The starting design was a 63-residue minibinder modelled against an archaeal PadR family transcriptional regulator.

Target sequence: MPIERLKKKTREELLWPYLLKLLLIEPAYAYELRKKVNENFGWKPPLTTSYTVLYRLERKEYITGTWEKEKGRPRKYYQITDKGEDLLKEGRSYFKDLQEKLFEDLDQLI

Starting design: SPEIRAEIRRIVREIRKINPYVAEVAEFALAELESPGVSDEEKLKVARAFARVAEEEKAEAQQ

This is the structural model for those sequences.
Amino acid sequence: MPIERLKKKTREELLWPYLLKLLLIEPAYAYELRKKVNENFGWKPPLTTSYTVLYRLERKEYITGTWEKEKGRPRKYYQITDKGEDLLKEGRSYFKDLQEKLFEDLDQLI
Amino acid sequence: SPEIRAEIRRIVREIRKINPYVAEVAEFALAELESPGVSDEEKLKVARAFARVAEEEKAEAQQ
């Protein structure tokens, strides 16, 4: 039960690093990103979470989006910004520190 | 389902009263989701999620 909550907290409730990582690799359309999360990380985010997290990332300028109308379909195309790259670096530093403090010495203590 | 689509329209109207920009974003997302394979029930969940976003931003602006 605690491990399942940890998974929820680090997946669907922490979607932004997954999206920033994918957009760092290459720009992408909004509708592609759920599939790309699944292919690259092994879990599929909820549709609602995907759209609202993208909205918040764009509103805070971690990503930029342009809409297109191709073949009669509206499409939102996203690119990561320098600010988004910096946020991803900050996230990396946080998780590295947390991993070190929580787990690095675990085997010597148990 | 005409009932679900009517509820989606009602939700977007309520969002627009709160924040026209969030409503525009929600409408764009819903139009993108008119693709095959996305049910009216899934679209309704998206509309409700943007309503929550609009309420959250309203609360933040009042602090």
């Amino acid at each position: 039960m605690p491990i399942e909550r940890l998974k929820k907290k680090t997946r669907e409730e922490l979607l932004w690093p997954y999206l920033l990582k994918l957009l760092l690799i290459e720009p992408a359309y909004a509708y592609e990103l759920r599939k790309k999360v699944n292919e690259n990380f092994g879990w599929k985010p909820p549709l609602t979470t995907s759209y609202t997290v993208l909205y918040r990332l764009e509103r805070k300028e971690y990503i930029t989006g342009t809409w297109e109308k191709e073949k009669g379909r509206p499409r939102k195309y996203y690119q990561i910004t320098d600010k988004g790259e910096d946020l991803l670096k900050e996230g990396r530093s946080y998780f590295k520190d947390l991993q070190e403090k929580l787990f690095e010495d675990l085997d010597q203590l148990i | 389902s005409p009932e679900i689509r009517a509820e989606i329209r009602r939700i977007v109207r309520e969002i627009r009263k709160i924040n026209p920009y969030v409503a525009e974003v929600a409408e764009f997302a819903l139009a993108e989701l008119e693709s095959p394979g996305v049910s009216d029930e899934e679209k309704l969940k998206v509309a409700r999620a943007f309503a929550r976003v609009a309420e959250e931003e309203k609360a933040e602006a009042q602090q």

The binder's second and third helices lay across the target helix bearing Tyr51 and Tyr55, and the second also reached the strands carrying target Trp67 and Arg73 to Lys76. All structures and outcomes here are model predictions, untested by experiment. Each round mutated the binder's best version so far, the working design, and mutations were discarded unless they improved it.

## Round 1

Leu33, which rested on target Leu47 and Tyr51, went to Met. Glu56 to Thr and Glu57 to Leu replaced residues salt-bridged to target Arg56 and Arg59, respectively. Predicted affinity was far lower. The binder shifted and none of the new residues kept a steady contact, suggesting that some of the originals had anchored it.

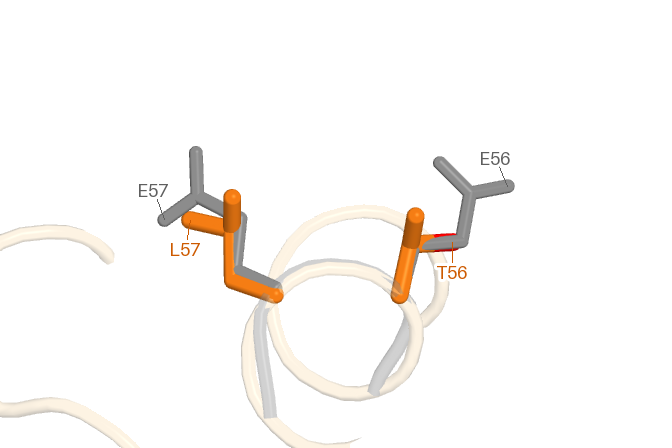
Glu57 to Leu and Glu56 to Thr, with the old binder overlaid on the new pose, old side chains gray, new ones orange, and no target residue (otherwise blue) near enough to draw. Each close-up shows one of several predicted models, with close polar atoms joined by dashes; a bond that most other predictions lack is treated as absent in the text.

## Round 2

The mutations were Glu24 to Ser, Phe28 to Asn and Pro36 to Asn, all in helix 2. Glu24 had no steady partner, Phe28 covered target Trp67 and Pro74 to Lys76, and Pro36 grazed target Arg73. A predicted gain made this the working design. Asn28 kept only Trp67, but binder Asn36, Leu33 and Val38 now met target Tyr31. That added packing may explain the gain, though no single mutation can be credited.

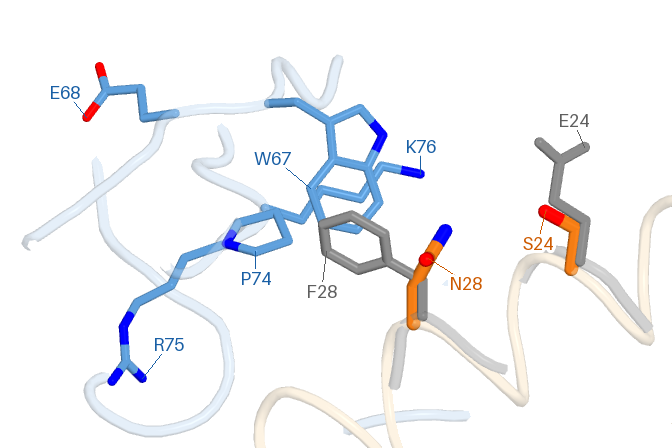
Phe28 to Asn and Glu24 to Ser, with target Trp67, Pro74, Arg75 and Lys76.

## Round 3

Asn28, against target Trp67, went to Asp, and Ser35, against target Arg73, to Glu. Predicted affinity was essentially unchanged. Asp28 kept its contact and Glu35 added a salt bridge to Arg73, perhaps worth little because water competes for such charges.

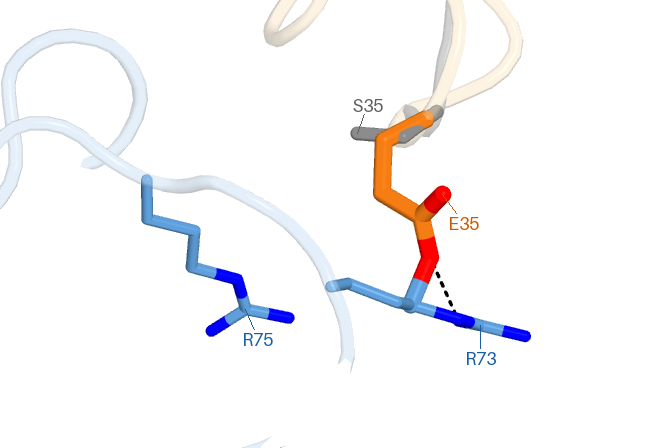
Ser35 to Glu, with target Arg73 and Arg75.

## Round 4

Val25 to Met and Asn28 to Leu changed residues lying on target Tyr55 and Trp67, respectively. The variant scored level with the working design. Both replacements kept the same partners, so the extra hydrophobic bulk apparently found little more to cover.

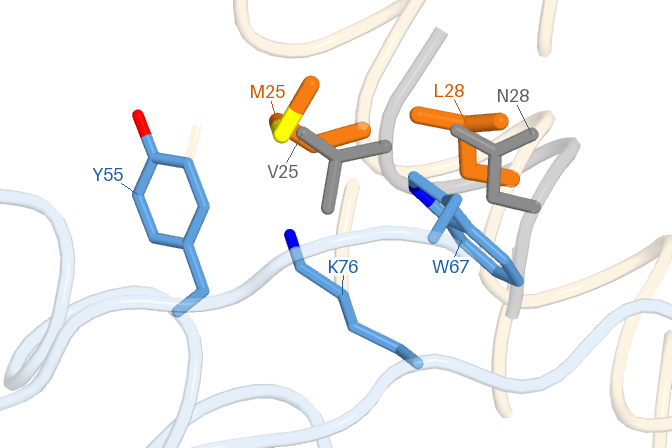
Val25 to Met and Asn28 to Leu, with target Tyr55, Trp67 and Lys76.

## Round 5

Helix 3 received Glu42 to Arg, Glu57 to Asp and Glu60 to Asp. Glu42 had brushed target Leu47 and Glu60 target Arg59, while Glu57 engaged target Tyr55 and Arg59. The predicted loss was large. Asp57 kept its interactions and Asp60 gained a salt bridge, but Arg42 sat near target Arg34, making charge repulsion a plausible cause.

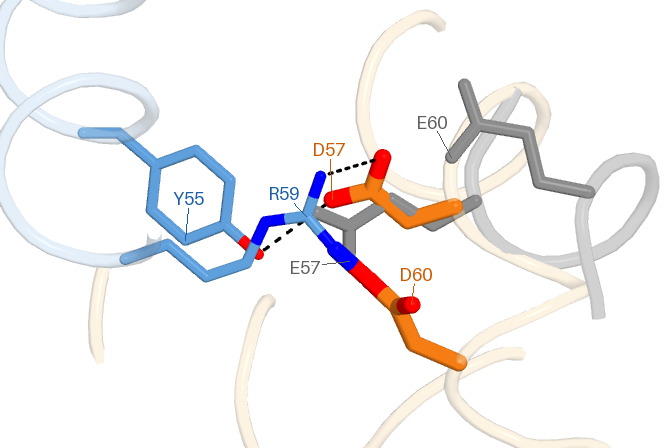
Glu57 to Asp and Glu60 to Asp, with target Tyr55 and Arg59.

## Round 6

Ala49, on target Thr48, went to Ser, and Glu56, paired with target Arg56, to Met. This scored below the working design. Ser49 still touched Thr48, whereas uncharged Met56 found no steady partner. The missing salt bridge probably contributed.

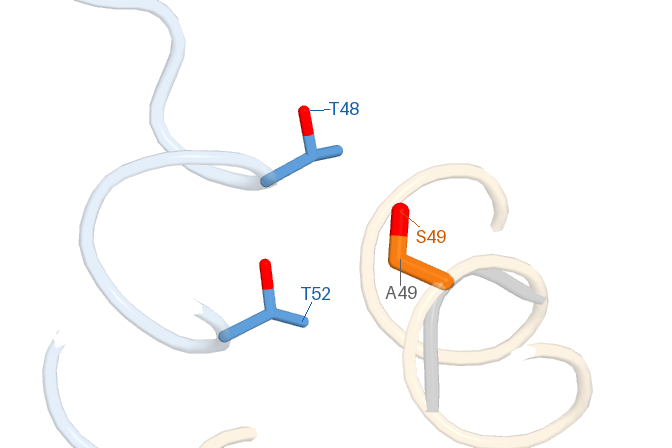
Ala49 to Ser, with target Thr48 and Thr52.

## Round 7

Tyr21 to Asp, Glu32 to Thr and Glu42 to Asp came together. Tyr21 had leaned on target Tyr55, Glu32 hydrogen-bonded to target Tyr51, and Glu42 skimmed target Leu47. Predicted affinity fell sharply. Asp21 lost contact, Thr32 was probably too short for the hydrogen bond, and binder Leu33 and Val38 left target Tyr31.

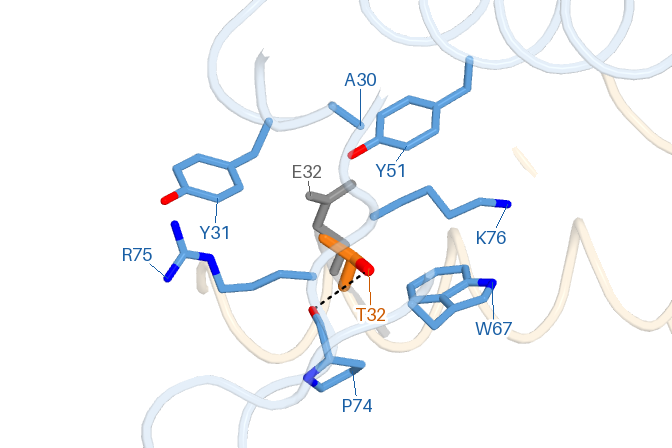
Glu32 to Thr, with target Tyr31, Tyr51 and Arg75.

## Round 8

Val22, on target Tyr55, went to Ala. Glu32 and Glu57, hydrogen-bonded to target Tyr51 and Tyr55 respectively, each went to Gln. The result scored far below the working design. Ala22 and Gln57 still touched Tyr55, but the salt bridge to target Arg59 vanished and Gln32 only skimmed its neighbours. Glutamine preserves length without charge, so charge likely mattered.

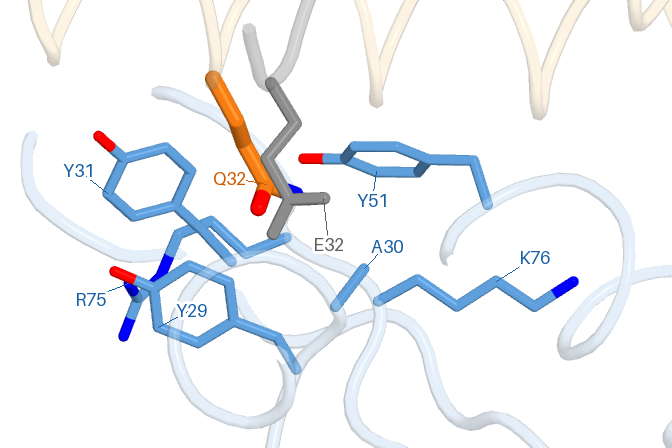
Glu32 to Gln, with target Tyr31, Tyr51 and Arg75.

## Round 9

Leu33 to Lys changed a residue nestled against target Tyr31, Leu47 and Tyr51, and Val53 to Met one touching target Thr52 and Tyr55. A large predicted loss followed. Met53 additionally reached target Arg56, but Lys33 made no steady contact, and binder Asn36 and Val38 left Tyr31. A charge seems ill suited to this hydrophobic patch.

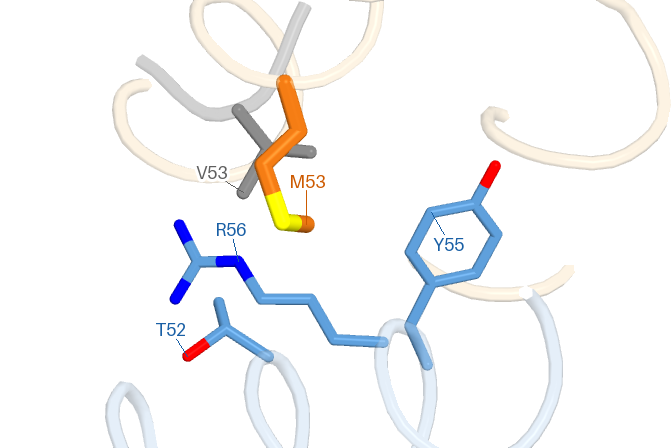
Val53 to Met, with target Thr52, Tyr55 and Arg56.

## Round 10

Glu32 and Leu33, both against target Tyr51, each went to Trp, while Glu56, the partner of target Arg56, went to Asp. Predicted affinity was much lower. Trp32 merely grazed target Arg73, and neither Trp33 nor Asp56 held a contact. The rings were probably too bulky, and the aspartate possibly too short.

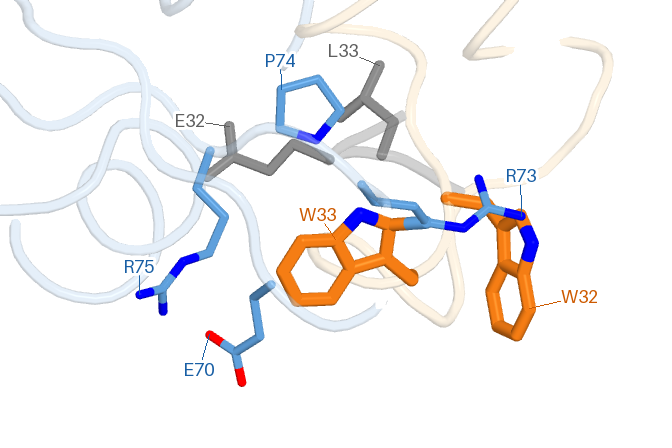
Glu32 to Trp and Leu33 to Trp, with the old binder overlaid on the new pose, near target Arg73, Pro74 and Arg75.

## Round 11

Tyr21, beside target Tyr55, went to Leu, and Asn36, beside target Tyr31, to Glu. There was no appreciable predicted gain or loss. Leu21 lost contact, while Glu36 added a hydrogen bond to target Tyr29 and a salt bridge to target Arg73. The effects may have cancelled, or both been small.

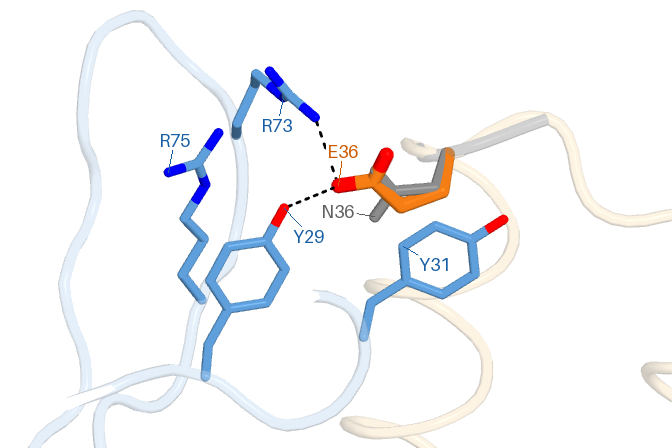
Asn36 to Glu, with target Tyr29, Tyr31, Arg73 and Arg75.

## Round 12

Val22 to Ile and Asn28 to Val altered residues touching target Tyr55 and Trp67, respectively. Predicted affinity was higher, and this became the working design. Ile22 stayed on Tyr55, Val28 spanned target Trp67, Pro74 and Arg75, and binder Tyr21 gained hydrogen bonds to target Glu58 and Lys76. Since Leu28 had brought no gain in round 4, fit may matter more than hydrophobicity alone.

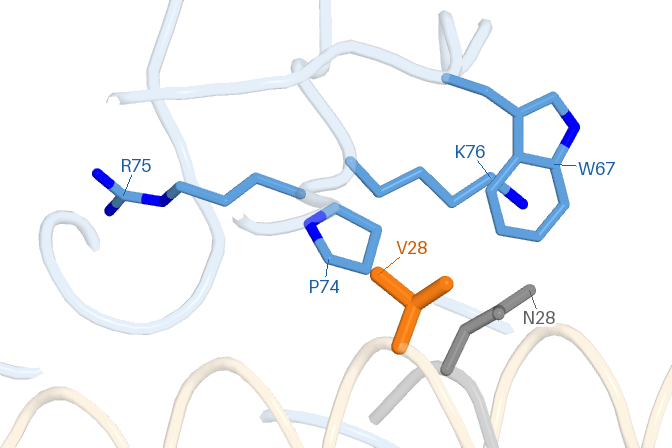
Asn28 to Val, with target Trp67, Pro74, Arg75 and Lys76.

## Round 13

Glu32 went to Gln and Lys45 to Tyr. Glu32 now hydrogen-bonded to target Tyr51 and the Tyr31 backbone and paired with target Arg75, while Lys45 only brushed target Thr48. The variant scored well below the working design. Tyr45 settled on Thr48, but Gln32 lost those polar bonds, and binder Leu33 and Val38 left Tyr31. The carboxylate probably helped seat this region.

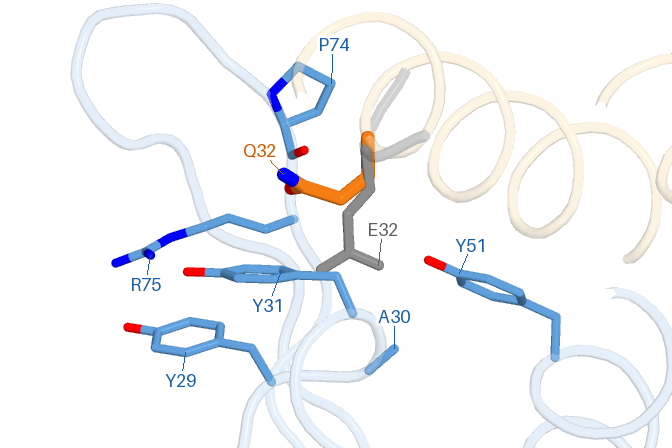
Glu32 to Gln, with target Tyr31, Tyr51 and Arg75.

## Round 14

The mutations were Tyr21 to Phe, Glu32 to Ser and Leu33 to Phe. Tyr21 had hydrogen-bonded to target Glu58 and Lys76, while the other two touched target Tyr31 and Tyr51. The predicted loss was severe. Phe21, lacking a hydroxyl, kept only target Tyr55, Ser32 barely reached the target, and Phe33 missed Tyr31. Any of these could have contributed.

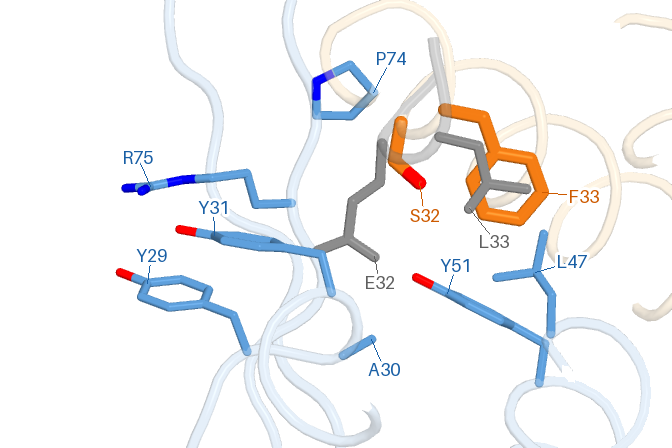
Glu32 to Ser and Leu33 to Phe, with target Tyr31, Leu47 and Tyr51.

## Round 15

Ser35, on target Arg73, went to Ala, and Glu57, bonded to target Tyr55 and Arg59, to Met. Predicted affinity came out lower. Both retained their packing, but Met57 made neither the hydrogen bond nor the salt bridge, which suggests that packing could not replace the acid.

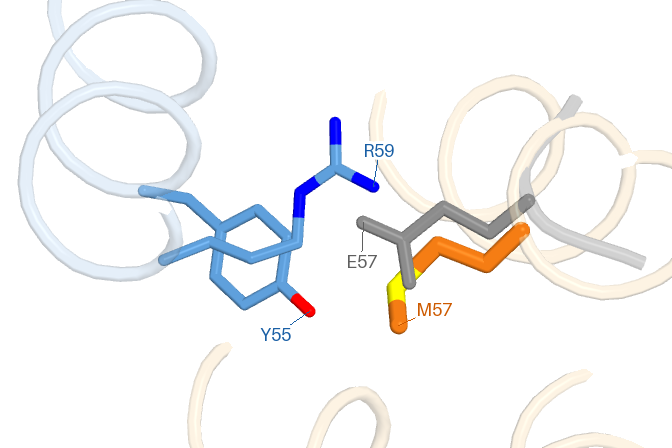
Glu57 to Met, with target Tyr55 and Arg59.

## Round 16

Ser24, glancing off target Trp67, went to Trp, and Val46, on target Leu47 and Thr48, to Ile. The pair produced a predicted loss. Trp24 lay against Trp67 and Ile46 added target Tyr51, but binder Tyr21 and Val25 both left Trp67. The new ring may have displaced more useful contacts.

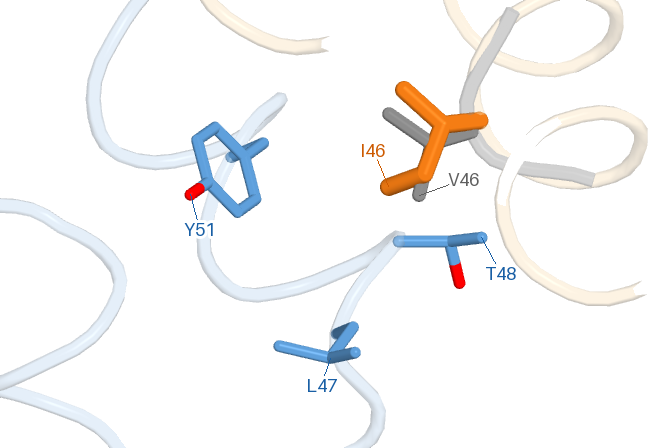
Val46 to Ile, with target Leu47, Thr48 and Tyr51.

## Round 17

Tyr21 went to Lys and Ile22 to Tyr. Both had rested on target Tyr55, with Tyr21 also engaging target Glu58, Trp67 and Lys76. This scored far below the working design. Tyr22 kept Tyr55, but Lys21 had no steady partner, and binder Glu32 lost its salt bridge to target Arg75. Losing one ring or accommodating the other may have unsettled helix 2.

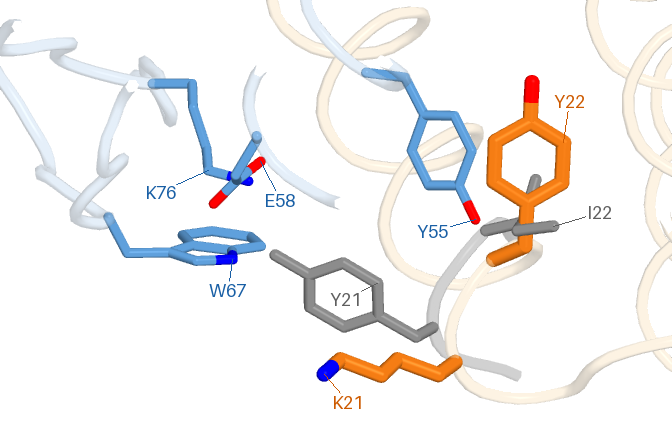
Tyr21 to Lys and Ile22 to Tyr, with target Tyr55, Glu58, Trp67 and Lys76.

## The final design

The best design came from round 12 and carried Val22 to Ile, Glu24 to Ser, Phe28 to Val and Pro36 to Asn. Its interface was confidently modelled, and its predicted affinity was far higher than the starting design's.

Final design: SPEIRAEIRRIVREIRKINPYIASVAEVALAELESNGVSDEEKLKVARAFARVAEEEKAEAQQ

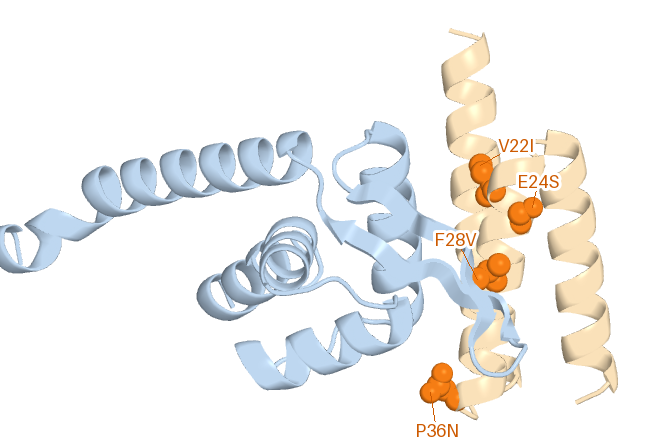
The final complex, with the target pale blue, the binder pale orange and the changed side chains as orange spheres.

The predictions favored a hydrophobic centre framed by acids. Binder Leu33 fitted against target Tyr31, Leu47 and Tyr51, while binder Ile22, Val25, Phe50 and Val53 covered target Tyr55. Binder Glu32 bonded to target Tyr31, Tyr51 and Arg75, Glu56 to target Arg56, and Glu57 to target Tyr55 and Arg59. Every variant replacing Glu32, Leu33, Glu56 or Glu57 scored lower, although each carried other mutations too.

Toward the target's strands, the predictions favored a compact valine at binder position 28 and a tyrosine at 21, though both positions tolerated some change. Extra salt bridges to target Arg73 brought no evident predicted gain. The changes to avoid were neutralizing the key acids, putting charge or bulky rings at position 33, and, more tentatively, crowding target Trp67 from position 24 or placing a positive charge near target Arg34.